Mutations in a nanobody against a MarR family regulator

The target was a MarR family transcriptional regulator from an unclassified Limnohabitans.

Target sequence: MHFGMVVQVAKAHGHVTRHALCEMFGLSQVESSQLIREVIQRHPELFSWDASTGAHRAELTALQKIEASLQLAPKAA

Starting nanobody, numbered sequentially along the chain: QVQLVESGGGLVQAGASLRLSCAASGSISIDDADAVGWYRQAPGKQRELVAAIDNDTGETNYADSVKGRFTISRDRAKNMVYLQMNSLKPEDTAVYYCNFKVIRFDILEHSWGQGTQVTVSS

All structures and binding outcomes described here were computed, not measured.

Variant 1. In the nanobody's CDR2, Ile53 went to Val and Asp56 to Gly. Ile53 had only grazed target Trp49, whereas Asp56 had made a salt bridge with target Arg18, hydrogen-bonded to Ser33 and Arg37, and rested against Ile36. Predicted binding was greatly reduced, and the starting design remained the parent. No reliable complex emerged. Removing the carboxylate beside Arg18 seemed the likelier cause, although the mutations were not separated.

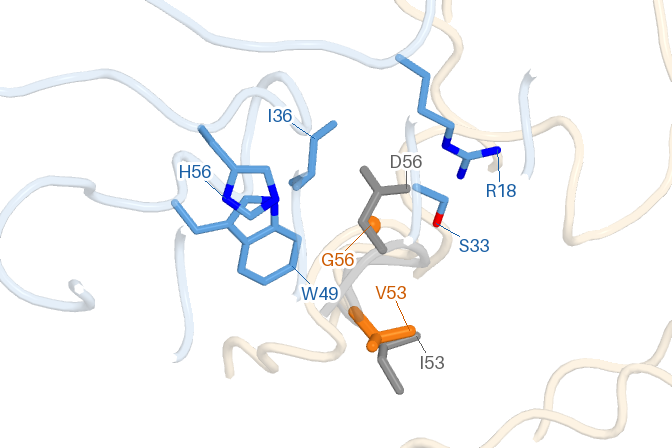
Asp56 to Gly and Ile53 to Val, overlaid on the parent's pose near target Arg18, Ser33 and Trp49, with old side chains gray, new ones orange and target residues blue. Each close-up shows one of several predicted models, with close polar atoms joined by dashes; the text goes by what most predictions agree on, which may be fewer bonds.

Variant 2. In CDR3, Arg104 went to Asn and Leu108 to Glu. Arg104 had brushed target His19, and Leu108 had lain against target Thr53. By the model, this variant was much less likely to bind. It could not be placed with confidence. Both mutations made the loop more negative and one removed a hydrophobic side chain; either effect may have mattered.

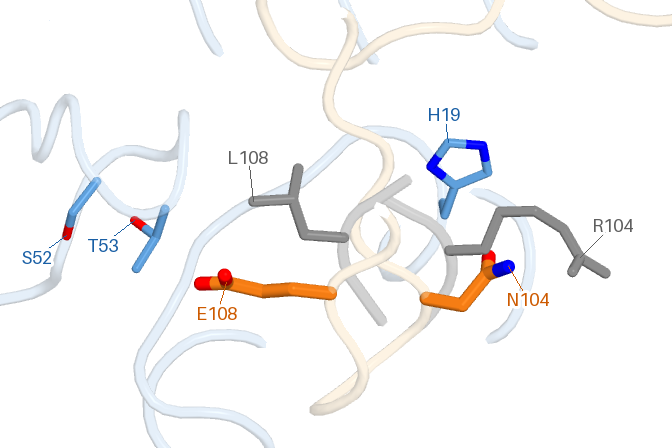
Leu108 to Glu and Arg104 to Asn, with target His19, Ser52 and Thr53.

Variant 3. Asp56 to Tyr replaced the partner of target Arg18, and Phe105 to Val removed a CDR3 ring that had rested on target His19 and Glu23. Predicted binding fell sharply. The model found no dependable arrangement. Tyrosine is bulky and cannot supply the salt bridge, and valine has less reach than phenylalanine, so both sites may have suffered.

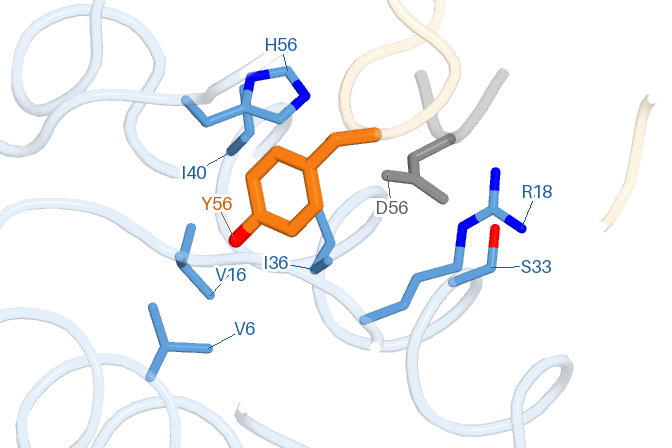
Asp56 to Tyr, overlaid on the parent's pose among target Arg18, Ser33, Ile36 and Ile40.

Variant 4. Thr57 went to Ile in CDR2, and His110 to Gln in CDR3. Thr57 had contacted target Ile40, while His110 had scarcely reached target Ser52. Predicted binding improved, and this variant became the parent. Ile57 lay against target Arg37 and His56, Gln110 had no lasting contact, and nanobody Asp34 gained a salt bridge with target Arg18. That extra charge pair may have helped, but neither mutation could be credited alone.

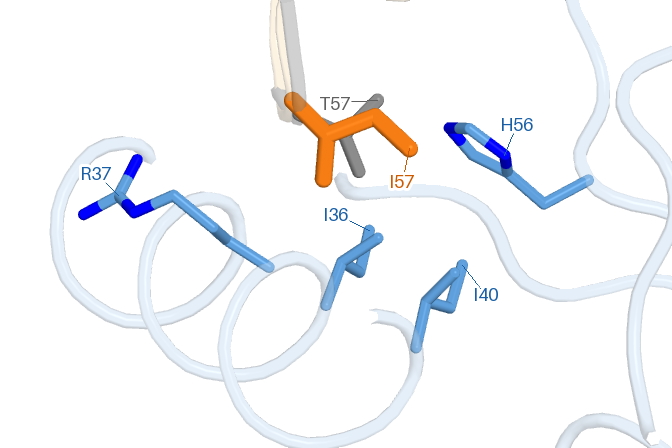
Thr57 to Ile, with target Ile36, Arg37, Ile40 and His56.

Variant 5. Asp54 to Ser in CDR2 came with Ile103 to Tyr and Phe105 to Gly in CDR3. On the target, Asp54 had touched Trp49 and His56, Ile103 had covered Thr17, Gly54 and Ala55, and Phe105 had spanned His13, His19, Ala20 and Glu23. The model judged the variant less likely to bind. Ser54 kept target Trp49 and Tyr103 hydrogen-bonded to the backbone of target Thr53, but Gly105 offered only a backbone hydrogen bond to Glu23. Nanobody Asp56 also lost its bonds to target Arg18 and Ser33. These losses and the missing ring probably outweighed the new contacts.

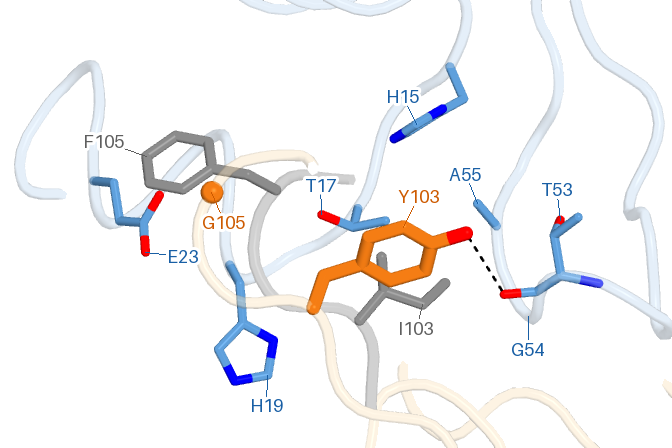
Ile103 to Tyr and Phe105 to Gly, with target Thr17, His19, Glu23 and Thr53.

Variant 6. Ile53, at the fringe of target Trp49, went to Lys, and Ile103, over target Thr17, Gly54 and Ala55, went to Thr. Predicted binding was essentially unchanged, and the parent was kept. Lys53 stayed peripheral, and nanobody Asp54 lost touch with target His56. Thr103 retained Thr17 and hydrogen-bonded to the backbone of target Thr53, perhaps compensating for its smaller packing surface.

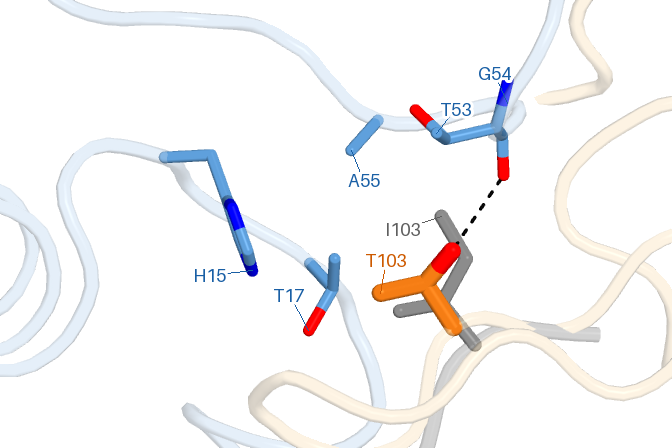
Ile103 to Thr, with target Thr17, Thr53, Gly54 and Ala55.

Variant 7. Asp32 to Asn in CDR1 was paired with Asp54 to Ser. Asp32 had made glancing contact with target Arg18, and Asp54 had sat against target Trp49 and His56. The variant was more likely to bind, by the model, and both mutations were carried forward. The Asn32 backbone hydrogen-bonded to Arg18, Ser54 kept Trp49 while hydrogen-bonding to His56, and nanobody Ile57 reached target Ile40. A small neutral hydroxyl may suit the space beside those rings, though removing a charge from the acidic CDR1 could also have helped.

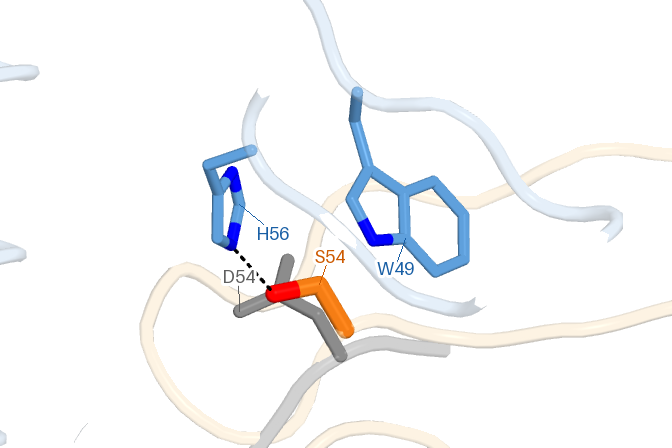
Asp54 to Ser, with target Trp49 and His56.

Variant 8. The mutations were Asp34 to Tyr, Phe105 to Tyr and Asp106 to Asn. Asp34 had paired with target Arg18, Phe105 had nestled among target His13, His19, Ala20, Glu23 and Met24, and Asp106 had hydrogen-bonded to His13. Predicted binding was greatly reduced. With no trustworthy complex to inspect, the lost salt bridge, the added ring hydroxyl and the neutralized Asp106 all remained possible causes.

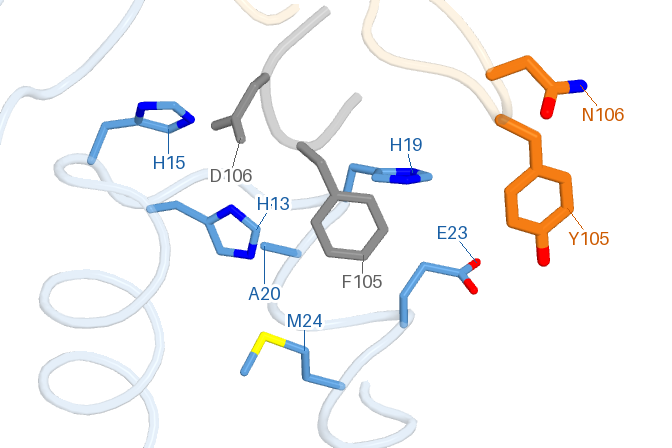
Phe105 to Tyr and Asp106 to Asn, overlaid on the parent's pose near target His13, His19, Glu23 and Met24.

Variant 9. Asp31, whose backbone had hydrogen-bonded to target Arg18, went to Asn, and Leu108, against target Thr53, went to Glu. The modelled likelihood of binding dropped. Both contacts survived, so they did not explain the result. Glutamate may have paid a penalty for shedding water where leucine had packed, or Asn31 may have weakened the attraction to Arg18.

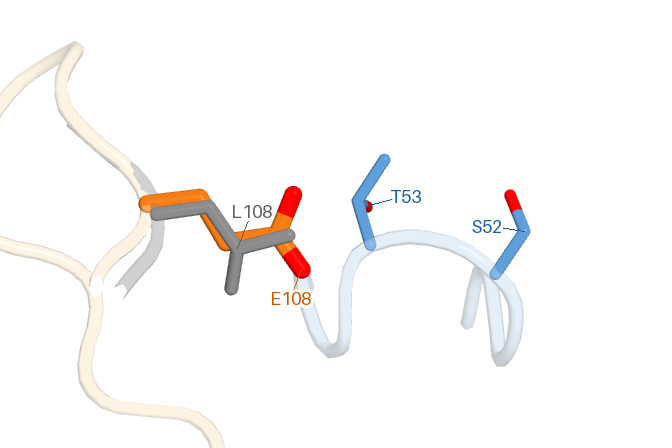
Leu108 to Glu, with target Ser52 and Thr53.

Variant 10. Ile57 went back to Thr, alongside Glu59 to Ile in CDR2 and Leu108 to Phe. On the target, Ile57 had touched Arg37, Ile40 and His56, Glu59 had met Trp49, and Leu108 had met Thr53. Predicted binding improved, making this the new parent. Thr57 kept Ile40 and hydrogen-bonded to His56, Ile59 and nanobody Ala35 both lay against Trp49, and Phe108 reached target His15 as well as Thr53. More nonpolar cover for the tryptophan, the wider reach of the phenyl ring and the new hydrogen bond could each have contributed.

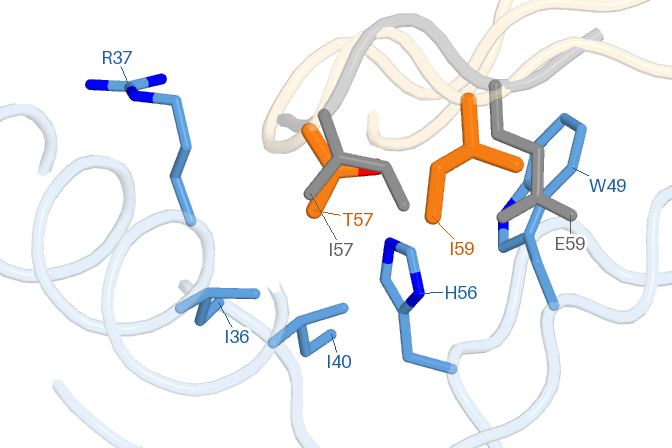
Ile57 to Thr and Glu59 to Ile, with target Arg37, Ile40, Trp49 and His56.

Variant 11. Phe105 went to Tyr and Asp106 to Gly. Phe105 had occupied the target patch of His13, His19, Ala20, Glu23 and Met24, with Asp106 bonded to His13. By the model, binding became less likely. Tyr105 held only His19, and Gly106 had no persistent partner. The hydroxyl may have fitted the patch poorly, or glycine may have loosened the loop that positioned the ring.

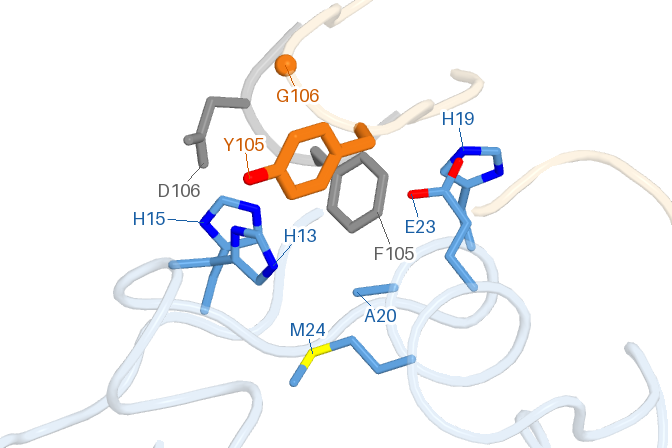
Phe105 to Tyr and Asp106 to Gly, with target His13, His19, Glu23 and Met24.

Variant 12. Ser29 to Val changed a CDR1 residue with no regular target contact, and Asn55 to Met changed a CDR2 residue that had skimmed target Arg18 and Ser33. Predicted binding stayed about level, and neither was kept. The new side chains engaged the target no more than the old, so their hydrophobic surface apparently went unused.

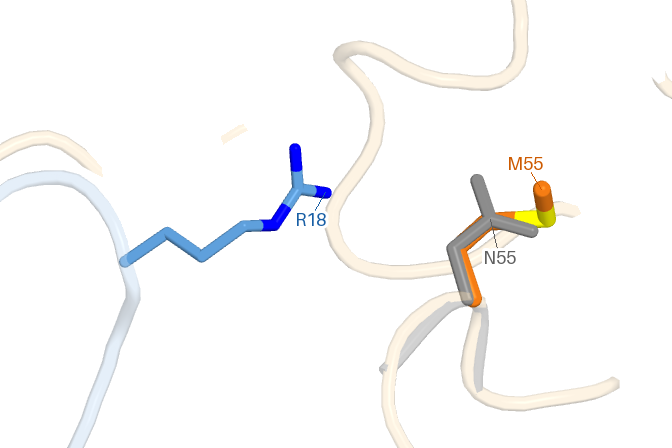
Asn55 to Met, with target Arg18.

Variant 13. Arg104, which in this parent lay against target His19, went to Gly, and Asp106, the partner of target His13, went to Leu. A large reduction in predicted binding followed. The nanobody had no well-defined placement. Besides removing their own side-chain interactions, changing both neighbors of nanobody Phe105 may have unsettled its ring.

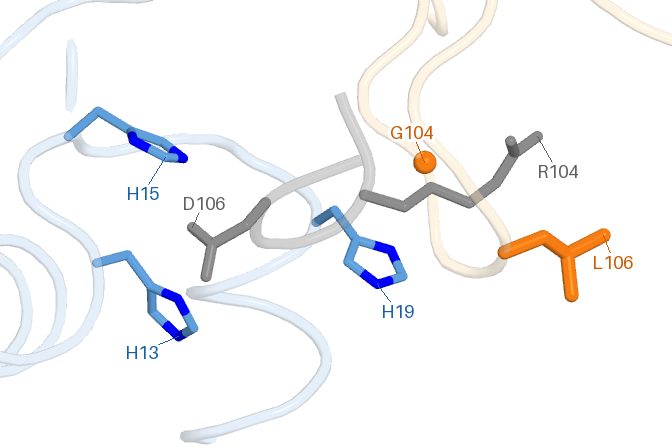
Asp106 to Leu and Arg104 to Gly, overlaid on the parent's pose near target His13, His15 and His19.

Variant 14. Ile28 went to Thr in CDR1, and Gln110 to Asp; neither had consistently touched the target. The model showed no real change in binding, and the parent stood. Both new residues stayed out of the interface. Nanobody Lys101 gained a hydrogen bond to the backbone of target Ser52, without evident benefit.

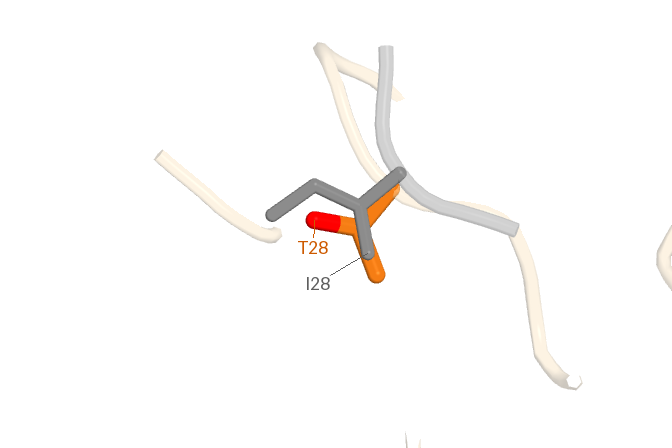
Ile28 to Thr, with no target residue near enough to draw.

Variant 15. Asp56 went to Gln, Asn61 to Ile and Arg104 to His. Asp56 had engaged target Arg18, Ser33, Ile36 and Arg37, Asn61 in CDR2 had touched target Trp49 and Ala51, and Arg104 had touched target His19. The variant was far less likely to bind, by the model. No convincing complex formed. Glutamine is longer than aspartate and uncharged, so loss of the salt bridge was again a suspect, though the other mutations could share the blame.

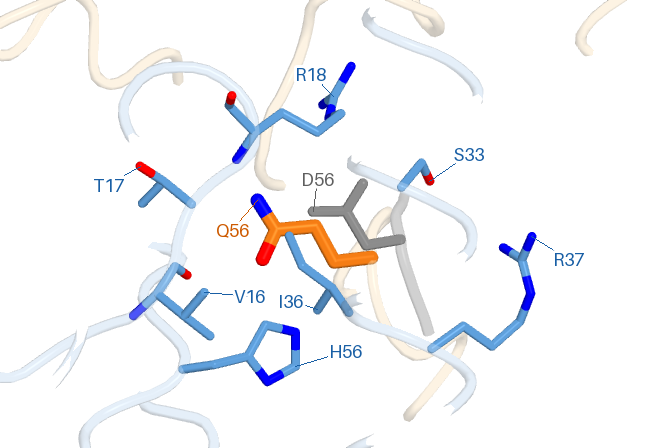
Asp56 to Gln, overlaid on the parent's pose near target Arg18, Ser33, Ile36 and Arg37.

Variant 16. Asn32, by now only lightly touching target Arg18, went to Lys, and Asp106, bonded to target His13, went to Tyr. Predicted binding declined steeply. The Lys32 backbone hydrogen-bonded to Arg18, and Tyr106 lay on His13 and bonded to the backbone of target Ala12. However, nanobody Phe105 lost target Met24, and Phe108 lost target His15. The tyrosine may have displaced those rings, and a positive charge near Arg18 may have added to the cost.

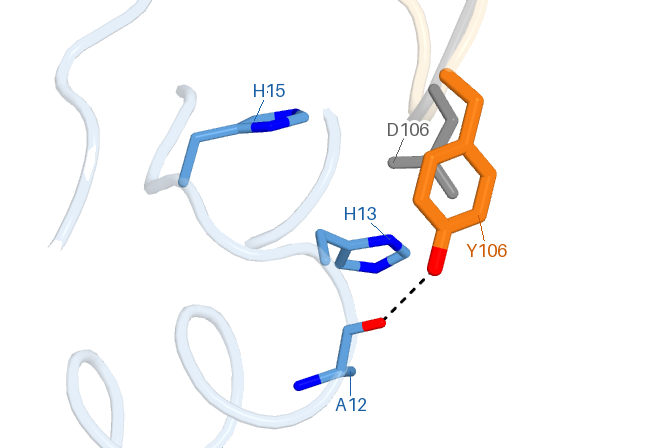
Asp106 to Tyr, with target Ala12, His13 and His15.

Variant 17. Asn55 to Met was combined with Gln110 to Asp. Asn55 had grazed target Arg18 and Ser33, and Gln110 had lacked a stable partner. Predicted binding was about the same, so the parent was retained. Met55 remained marginal, and the bond from nanobody Lys101 to target Ser52 reappeared, suggesting an indirect effect of Asp110.

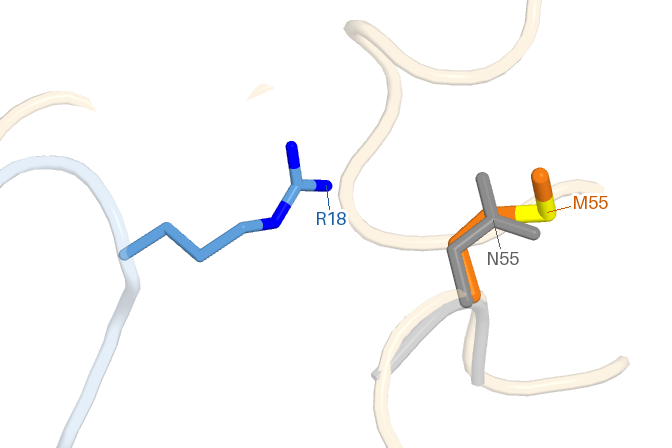
Asn55 to Met, beside target Arg18.

Variant 18. Ser29 to Val, Asn55 to Met and Gln110 to Asp were made together. Only Asn55 had approached the target, at Arg18 and Ser33. The model rated binding about as likely as before, and the mutations were not adopted. Nanobody Lys101 again bonded to target Ser52, and Asp106 settled against target His13, but the mutated residues were probably too peripheral to matter much.

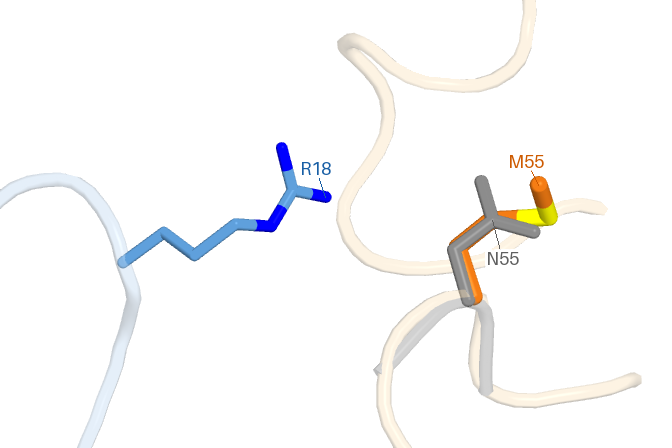
Asn55 to Met, shown with target Arg18.

The best design was variant 10, with predicted binding far better than at the start and a confidently modelled interface. It carried Asp32 to Asn, Asp54 to Ser, Glu59 to Ile, Leu108 to Phe and His110 to Gln, position 57 having returned to Thr.

Final sequence: QVQLVESGGGLVQAGASLRLSCAASGSISIDNADAVGWYRQAPGKQRELVAAISNDTGITNYADSVKGRFTISRDRAKNMVYLQMNSLKPEDTAVYYCNFKVIRFDIFEQSWGQGTQVTVSS

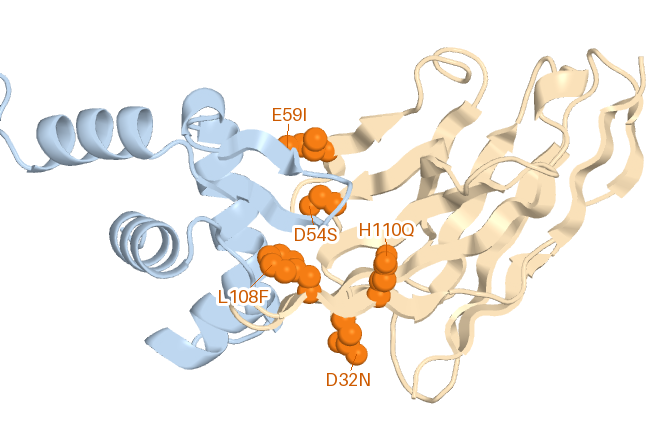
The final complex, with the target pale blue, the nanobody pale orange and side chains that differ from the start as orange spheres.

The predictions favored a binder that surrounded target Arg18 with the carboxylates of Asp34 and Asp56 and with CDR1 backbone hydrogen bonds. Around target Trp49 they favored the nonpolar binder residues Ala35, Ala52 and Ile59, with the small hydroxyl side chains of Ser54 and Thr57 bonding to target His56. In CDR3 they favored Phe105 on the target patch from His13 to Met24, flanked by Arg104 and Asp106, and a hydrophobic residue such as Phe108 over target His15 and Thr53. Binder position 103 accepted Ile or Thr.

The changes to avoid were replacements of binder Asp56, Arg104, Phe105 or Asp106, and glutamate at 108. Every variant containing one had reduced predicted binding, even with conservative substitutions, although each also carried other mutations. Changes at the peripheral binder positions 28, 29 and 55 made little predicted difference.